# Side-chain choices for a minibinder against an archaeal HEPN domain

A binder at this site has to cover exposed aromatic and aliphatic side chains on the target's helices while accommodating the charges around them, which include an acidic loop and several lysines. The target is a HEPN domain-containing protein from a Candidatus Woesearchaeota archaeon, and the binder is a helical miniprotein of 94 residues. All structures and outcomes here are model predictions, plausible but untested by experiment.

Target sequence: MKCFMEKHHFEQAKLWLEGAKYIASCATEDNNKYAVAVAMAVHSIIKANDTLTYKYLQEVAKRHDEAPKLFEEAIKRHGLDGKSSYKHIIYEAIGNKAKAEYRGAFFSKNDFESIRRNAEKFIKMIEELV

Starting binder sequence: SRKLTPAEQEQVRRDILELAEEVKAEYRRETGLSVDEARYRAEVDKLIEITIKFNDFARVMRQVFRVFPDDPNHDLIALIADRAQRKAARRAAQ

Predicted starting complex, target first:
Amino acid sequence: MKCFMEKHHFEQAKLWLEGAKYIASCATEDNNKYAVAVAMAVHSIIKANDTLTYKYLQEVAKRHDEAPKLFEEAIKRHGLDGKSSYKHIIYEAIGNKAKAEYRGAFFSKNDFESIRRNAEKFIKMIEELV
Amino acid sequence: SRKLTPAEQEQVRRDILELAEEVKAEYRRETGLSVDEARYRAEVDKLIEITIKFNDFARVMRQVFRVFPDDPNHDLIALIADRAQRKAARRAAQ
């Protein structure tokens, strides 16, 4: 039964990224809205990673900071060595999430656009594998 | 940030409760899993409070990420929050 769930993590990854883009364009009283947009883009990356790890390992990270380890395990066990360099996108995402959500770091529009581009690159890579 | 009228607050409540049922049903269809009903309702009620209190899309989402931890159950609450804010924005544009 659980393997039939199709694990619509990939659709959720795309929806999170759309939400991030919406926050980036919206009028708001929050003087650091790009921090919120970054957090949403990071959720997109994590859900895309969950797509990969669910497909190959039948598990997802229990906490977001465990996502890189599961990514590497999936890559190693299933001969996906050509994708190993994508791990840096996950690591950077987790670091930015902590800054955006817990440390109050300021994020510019350019900071968000860089993370958005990485999220789209990561999602495209996952799409080729699933 | 503008304080919501009682009527606007009730609309927020109705929107979030409706979306919470939709998201729960989607989760069940996509994963075969059910939520803990009492916990889910308590978390949805907290989201309603946050939404009314902050009345600003970015401020609401910031609070959602702070209040709800990184686990799959709270991804549903964050998803409800995002959809509710977009729906409210569409109403305001009419």

Binder helix 3 runs from the target's acidic loop (T28, E29, D30) toward a hydrophobic patch around target W16 and M40, with helix 4 alongside. Each variant is compared with the working design, the best sequence up to that point.

## A58T and R59N

Together, A58T and R59N are predicted to destabilize the complex severely, and neither is kept. In the starting design, binder A58 sits against target T28 and D30, while R59 forms a salt bridge with target E29. The variant cannot be placed reliably on the target, so its contacts are unknown. Crowding by the branched threonine is one possible cause.

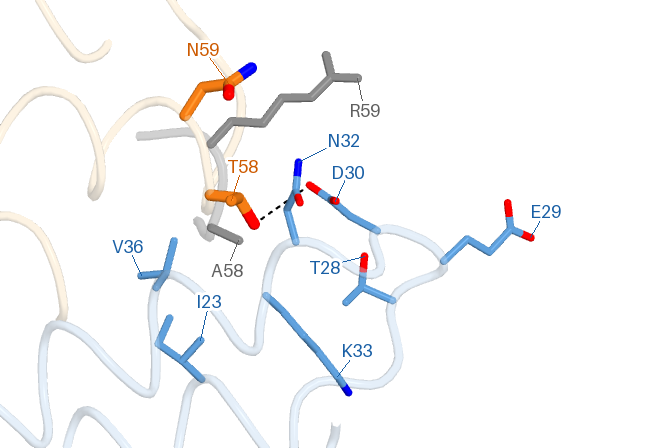
Binder A58T and R59N beside target T28, E29 and D30, with old side chains in gray, new ones in orange and target residues in blue. In every panel, a dashed line is a polar contact in that particular model; the text goes by what most predictions agree on, which may be fewer bonds.

## P69E and D82I

The modelled interface improves with P69E and D82I, and both enter the working design. On helix 4, D82 only grazes the target, whereas I82 rests against target L15 and M40. Replacing a carboxylate with a hydrocarbon plausibly suits this nonpolar surface. E69, in a binder loop, makes only marginal contact with target Y102, but it may contribute too: neighboring D70 loses both a salt bridge to target K97 and an unfavorable approach to target E101.

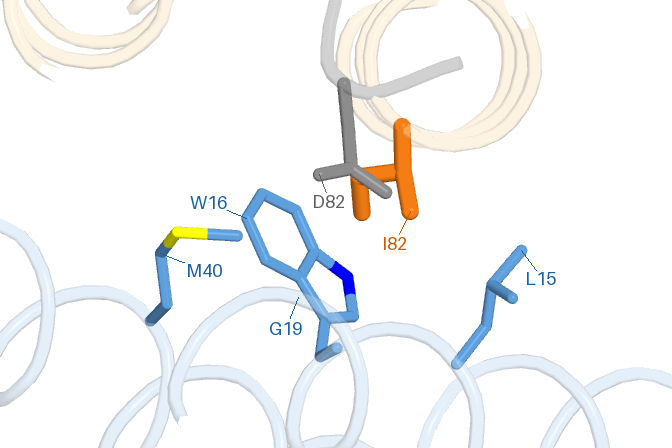
Binder D82I among target L15, W16, G19 and M40.

## F57P

F57P brings a large predicted gain and is carried forward. The phenylalanine at the start of helix 3 lies against target Y22 and I23, while the proline meets target C26. Binder A58 also gains contact with target K33, and R59 settles against target E29. Proline is well suited to the first turn of a helix, and its compact ring may let this end seat more closely against the target loop.

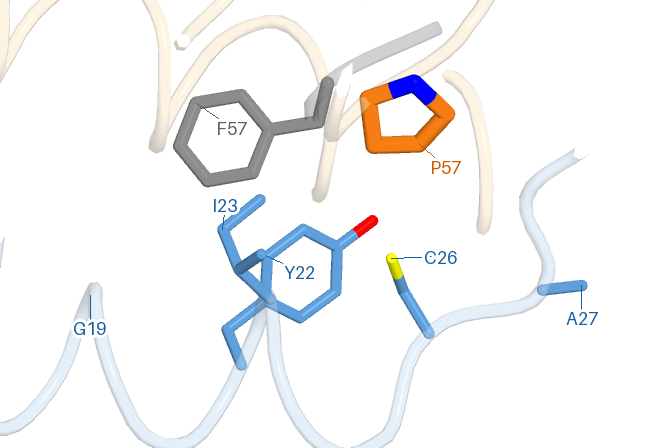
Binder F57P near target Y22, I23 and C26.

## A58M and I82F

Combining A58M with I82F makes the modelled interaction much weaker, so the working design stands. M58 reaches target V36 but gives up T28, and binder D56 loses its packing against target T28 and its hydrogen bond to the E29 backbone. F82 shifts from target I23 and M40 toward E18 and Y22. Added bulk seems to displace the binder, though this pair alone cannot show which substitution is responsible.

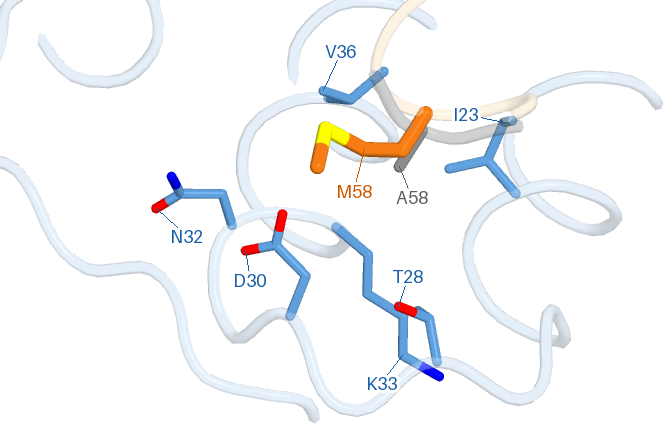
Binder A58M beside target T28, D30, K33 and V36.

## A58L and R59K

A large predicted loss follows from A58L with R59K, and both are dropped. L58 retains the alanine's neighbors and adds target I23 and V36, yet binder D56 again loses contacts with target T28 and E29. K59 keeps the positive charge without keeping the salt bridge to target E29. A larger side chain can touch more of the target while apparently pushing its own neighbors out of position.

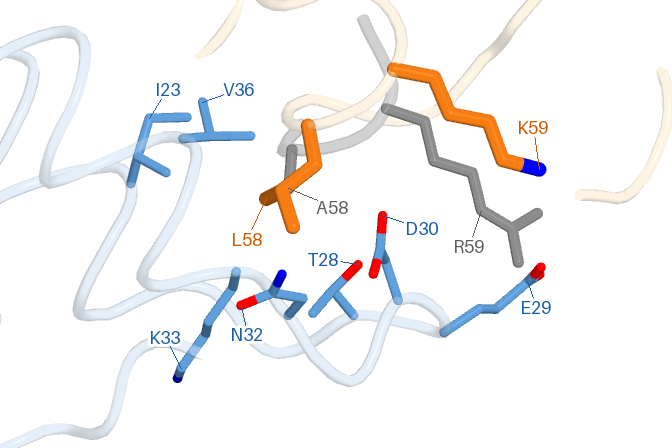
Binder A58L and R59K with target I23, T28, E29, D30 and V36.

## F65L and L79A

F65L and L79A are predicted to stabilize the complex, and the working design takes both. On helix 3, L65 keeps the phenylalanine's contacts with target W16 and A39 but no longer reaches M40 or H43. On helix 4, A79 largely withdraws from target L15, which binder I82 now contacts. Binder P57 also picks up target Y22. Smaller side chains may let the helices settle more comfortably, but the credit cannot be divided between the substitutions.

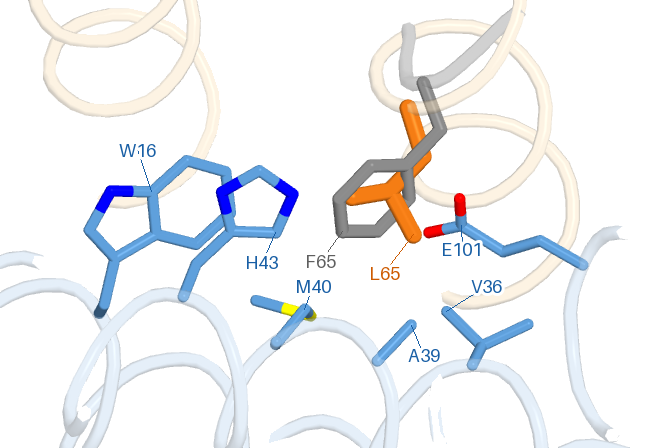
Binder F65L facing target W16, A39, M40 and H43.

## I82F

On its own, I82F is predicted to be harmless but no help, so I82 stays. Both side chains lie against target L15, W16, G19 and M40, suggesting that this patch accepts either hydrophobic shape. That points toward A58M as the source of the earlier paired loss, with the caveat that binder positions 65 and 79 have changed since then.

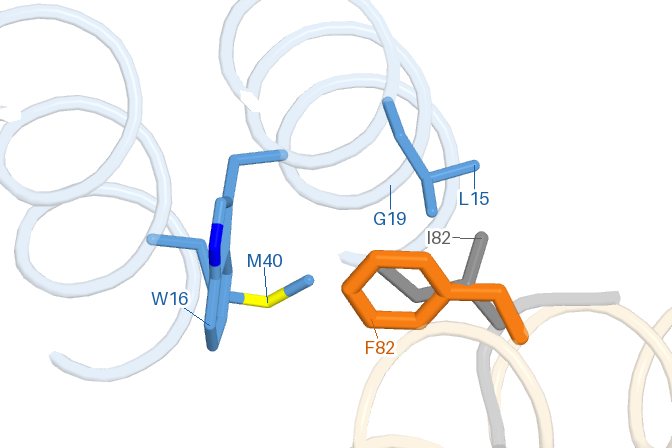
Binder I82F against target L15, W16, G19 and M40.

## E30H

E30H leaves the modelled interaction about as strong as before and is not adopted. On helix 1, histidine loses the glutamate's hydrogen bond to target H8 but still leans on that residue and adds target K7. The hydrogen bond to target F4 persists. It joins the two backbones, which may explain why the side chain matters little.

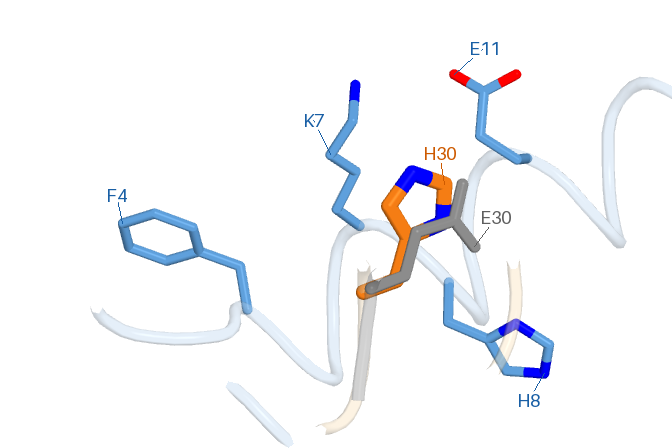
Binder E30H near target F4, K7 and H8.

## M61I and L65W

With M61I and L65W the modelled interface deteriorates, and the working design keeps M61 and L65. I61 adds target V36 to the existing contacts with I23 and M40, while W65 extends to target M40 and H43, as phenylalanine does. Elsewhere, binder A58 loses target K33 and binder D75 no longer rests against target K47. The large indole may wedge the surfaces apart, although a β-branched residue within helix 3 could also be costly.

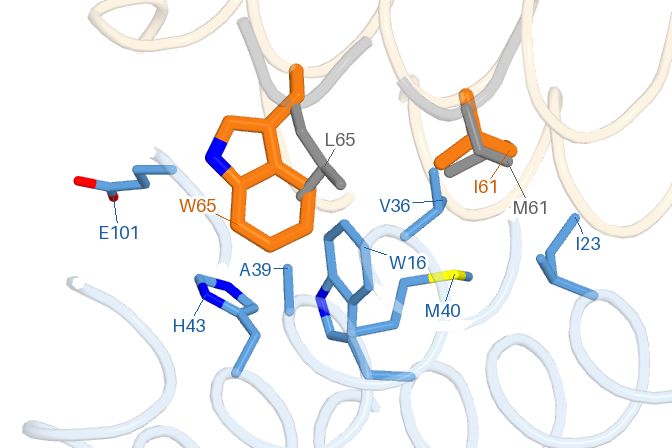
Binder M61I and L65W with target W16, I23, V36, M40 and H43.

## A79I and Q85M

The pair A79I and Q85M yields neither a predicted gain nor a loss, and is set aside. I79 restores contact with target L15 as binder I82 loses it, which looks like an even exchange. M85, like the glutamine it replaces, only skims target Y22 and I23.

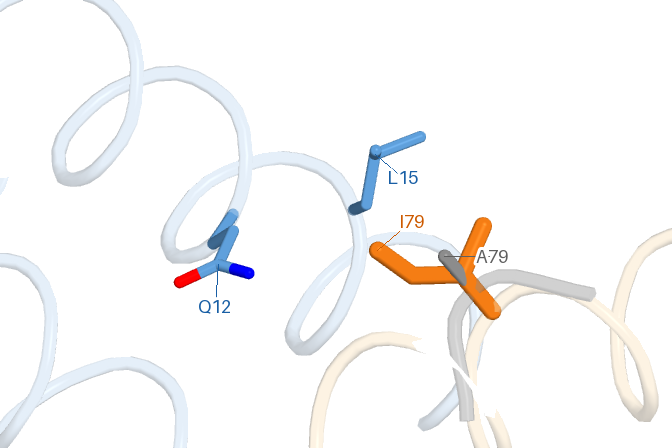
Binder A79I beside target Q12 and L15.

## R59V

R59V is predicted to leave the stability of the complex essentially unchanged, and R59 remains. Valine gives up the salt bridge to target E29 and scarcely reaches the loop. An exposed ion pair often contributes little because water solvates both partners well. If that applies here, the earlier losses involving binder positions 58 and 59 more likely arise at 58.

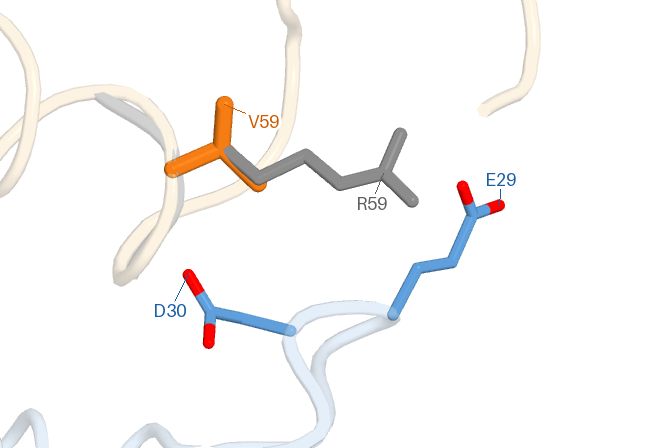
Binder R59V next to target E29 and D30.

## R83E and Q85F

The modelled interface holds steady under R83E and Q85F, and neither is retained. Binder position 83 is at the fringe of target L15 with either charge. F85 makes fuller contact with target Y22 and I23, but binder L65 loses target A39 and binder I82 loses target W16. Packing added at the rim may be offset at the center.

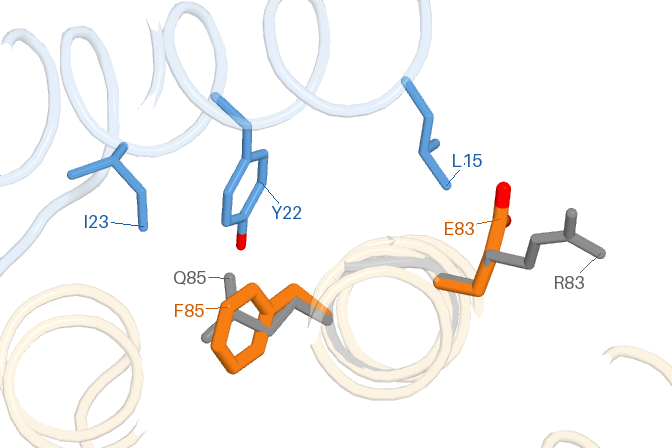
Binder R83E and Q85F near target L15, Y22 and I23.

## P57M and A58V

P57M with A58V is predicted to be harmful, so the proline and alanine stay. M57 trades target C26 for I23, and V58 leaves target T28 and D30 for V36. Binder D56 loses its hydrogen bond to target T28, as binder S1 does to target E29. The binder again appears to lift away from the loop, and either substitution could contribute.

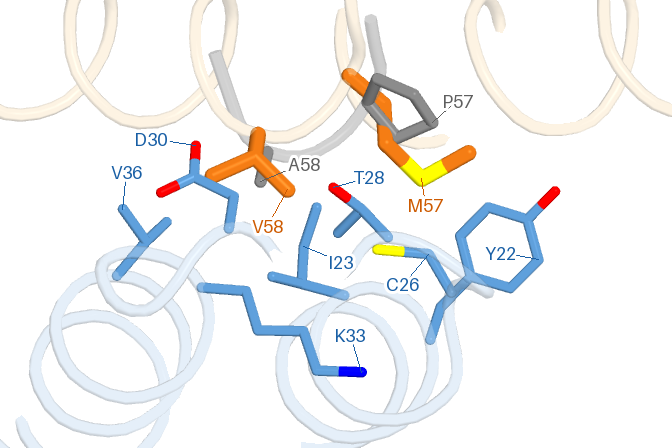
Binder P57M and A58V with target Y22, I23, C26, T28 and V36.

## D75L

The modelled interaction gets weaker with D75L, which is rejected. On helix 4, D75 accepts a hydrogen bond from target W16 and forms a salt bridge with target K47. Leucine lies against target Q12, W16 and K47 but can make neither bond. The likely cost is that it covers polar groups without offering them a partner.

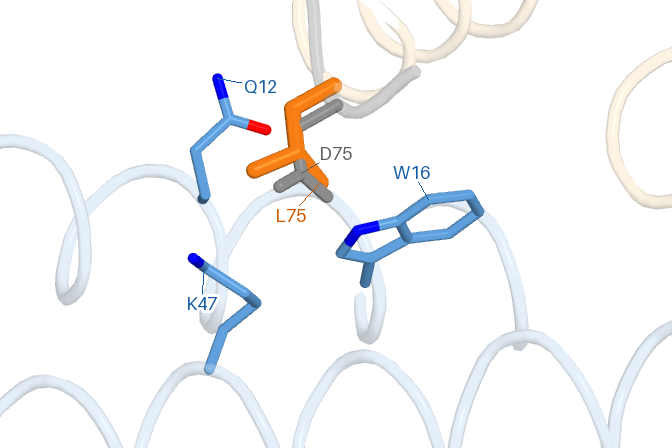
Binder D75L among target Q12, W16 and K47.

## Q85M and R86K

No appreciable change is predicted for Q85M with R86K, and the working design is unaltered. K86 preserves the arginine's salt bridge to target E18. Both new side chains contact target Y22, and M85 also meets I23. As with F85, extra coverage of this edge brings no evident benefit.

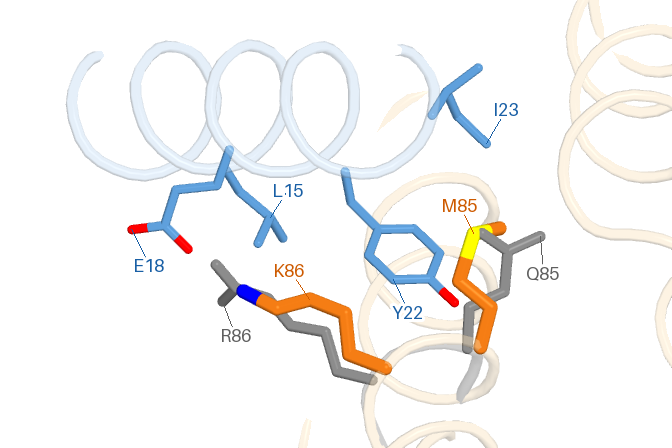
Binder Q85M and R86K beside target E18, Y22 and I23.

## E30S and D75H

E30S and D75H together are predicted to be harmless, with no gain to carry forward. S30 retains only glancing contact near target F4 and H8, and H75 loses the aspartate's bonds to target W16 and K47. The contacts do not explain why this costs so little. One reading is that a polar histidine standing clear leaves those groups accessible to water, whereas leucine covers them.

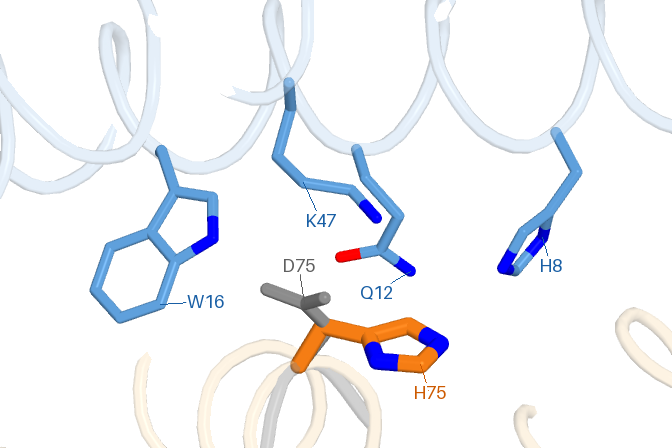
Binder D75H near target Q12, W16 and K47.

## The final design

The best design overall carries F57P, F65L, P69E, L79A and D82I. It represents a large predicted gain over the start, and its interface is modelled with confidence.

Final binder sequence: SRKLTPAEQEQVRRDILELAEEVKAEYRRETGLSVDEARYRAEVDKLIEITIKFNDPARVMRQVLRVFEDDPNHDLIAAIAIRAQRKAARRAAQ

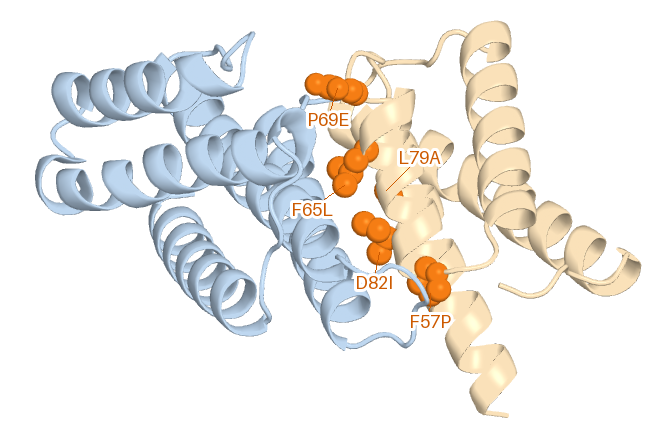
The whole final complex, with the target in pale blue, the binder in pale orange and the side chains that differ from the start as orange spheres.

## What this target wants from a binder

The predictions favor a compact start to helix 3, with proline at binder position 57 and alanine at 58. Around them, binder D56 hydrogen-bonds to the target loop and R62 pairs with target D30, though neither is varied here. Larger residues at 58 are best avoided: every variant carrying one is a predicted loss, although each also includes a second substitution.

Over target L15, W16, I23 and M40, the favored binder side chains are hydrophobic and moderate in size: methionine at 61, leucine at 65 and isoleucine at 82, where phenylalanine is also tolerated. Designs with an aromatic residue at 65 fare worse, again in paired comparisons. At binder position 75, facing target W16 and K47, the predictions favor a polar residue such as aspartate over leucine, without requiring the salt bridge.

Binder positions 30, 59, 79, 83, 85 and 86 appear more permissive. Across the site, the predictions give no reason to add bulk for extra contact, especially where it would disturb the close fit against the target's acidic loop.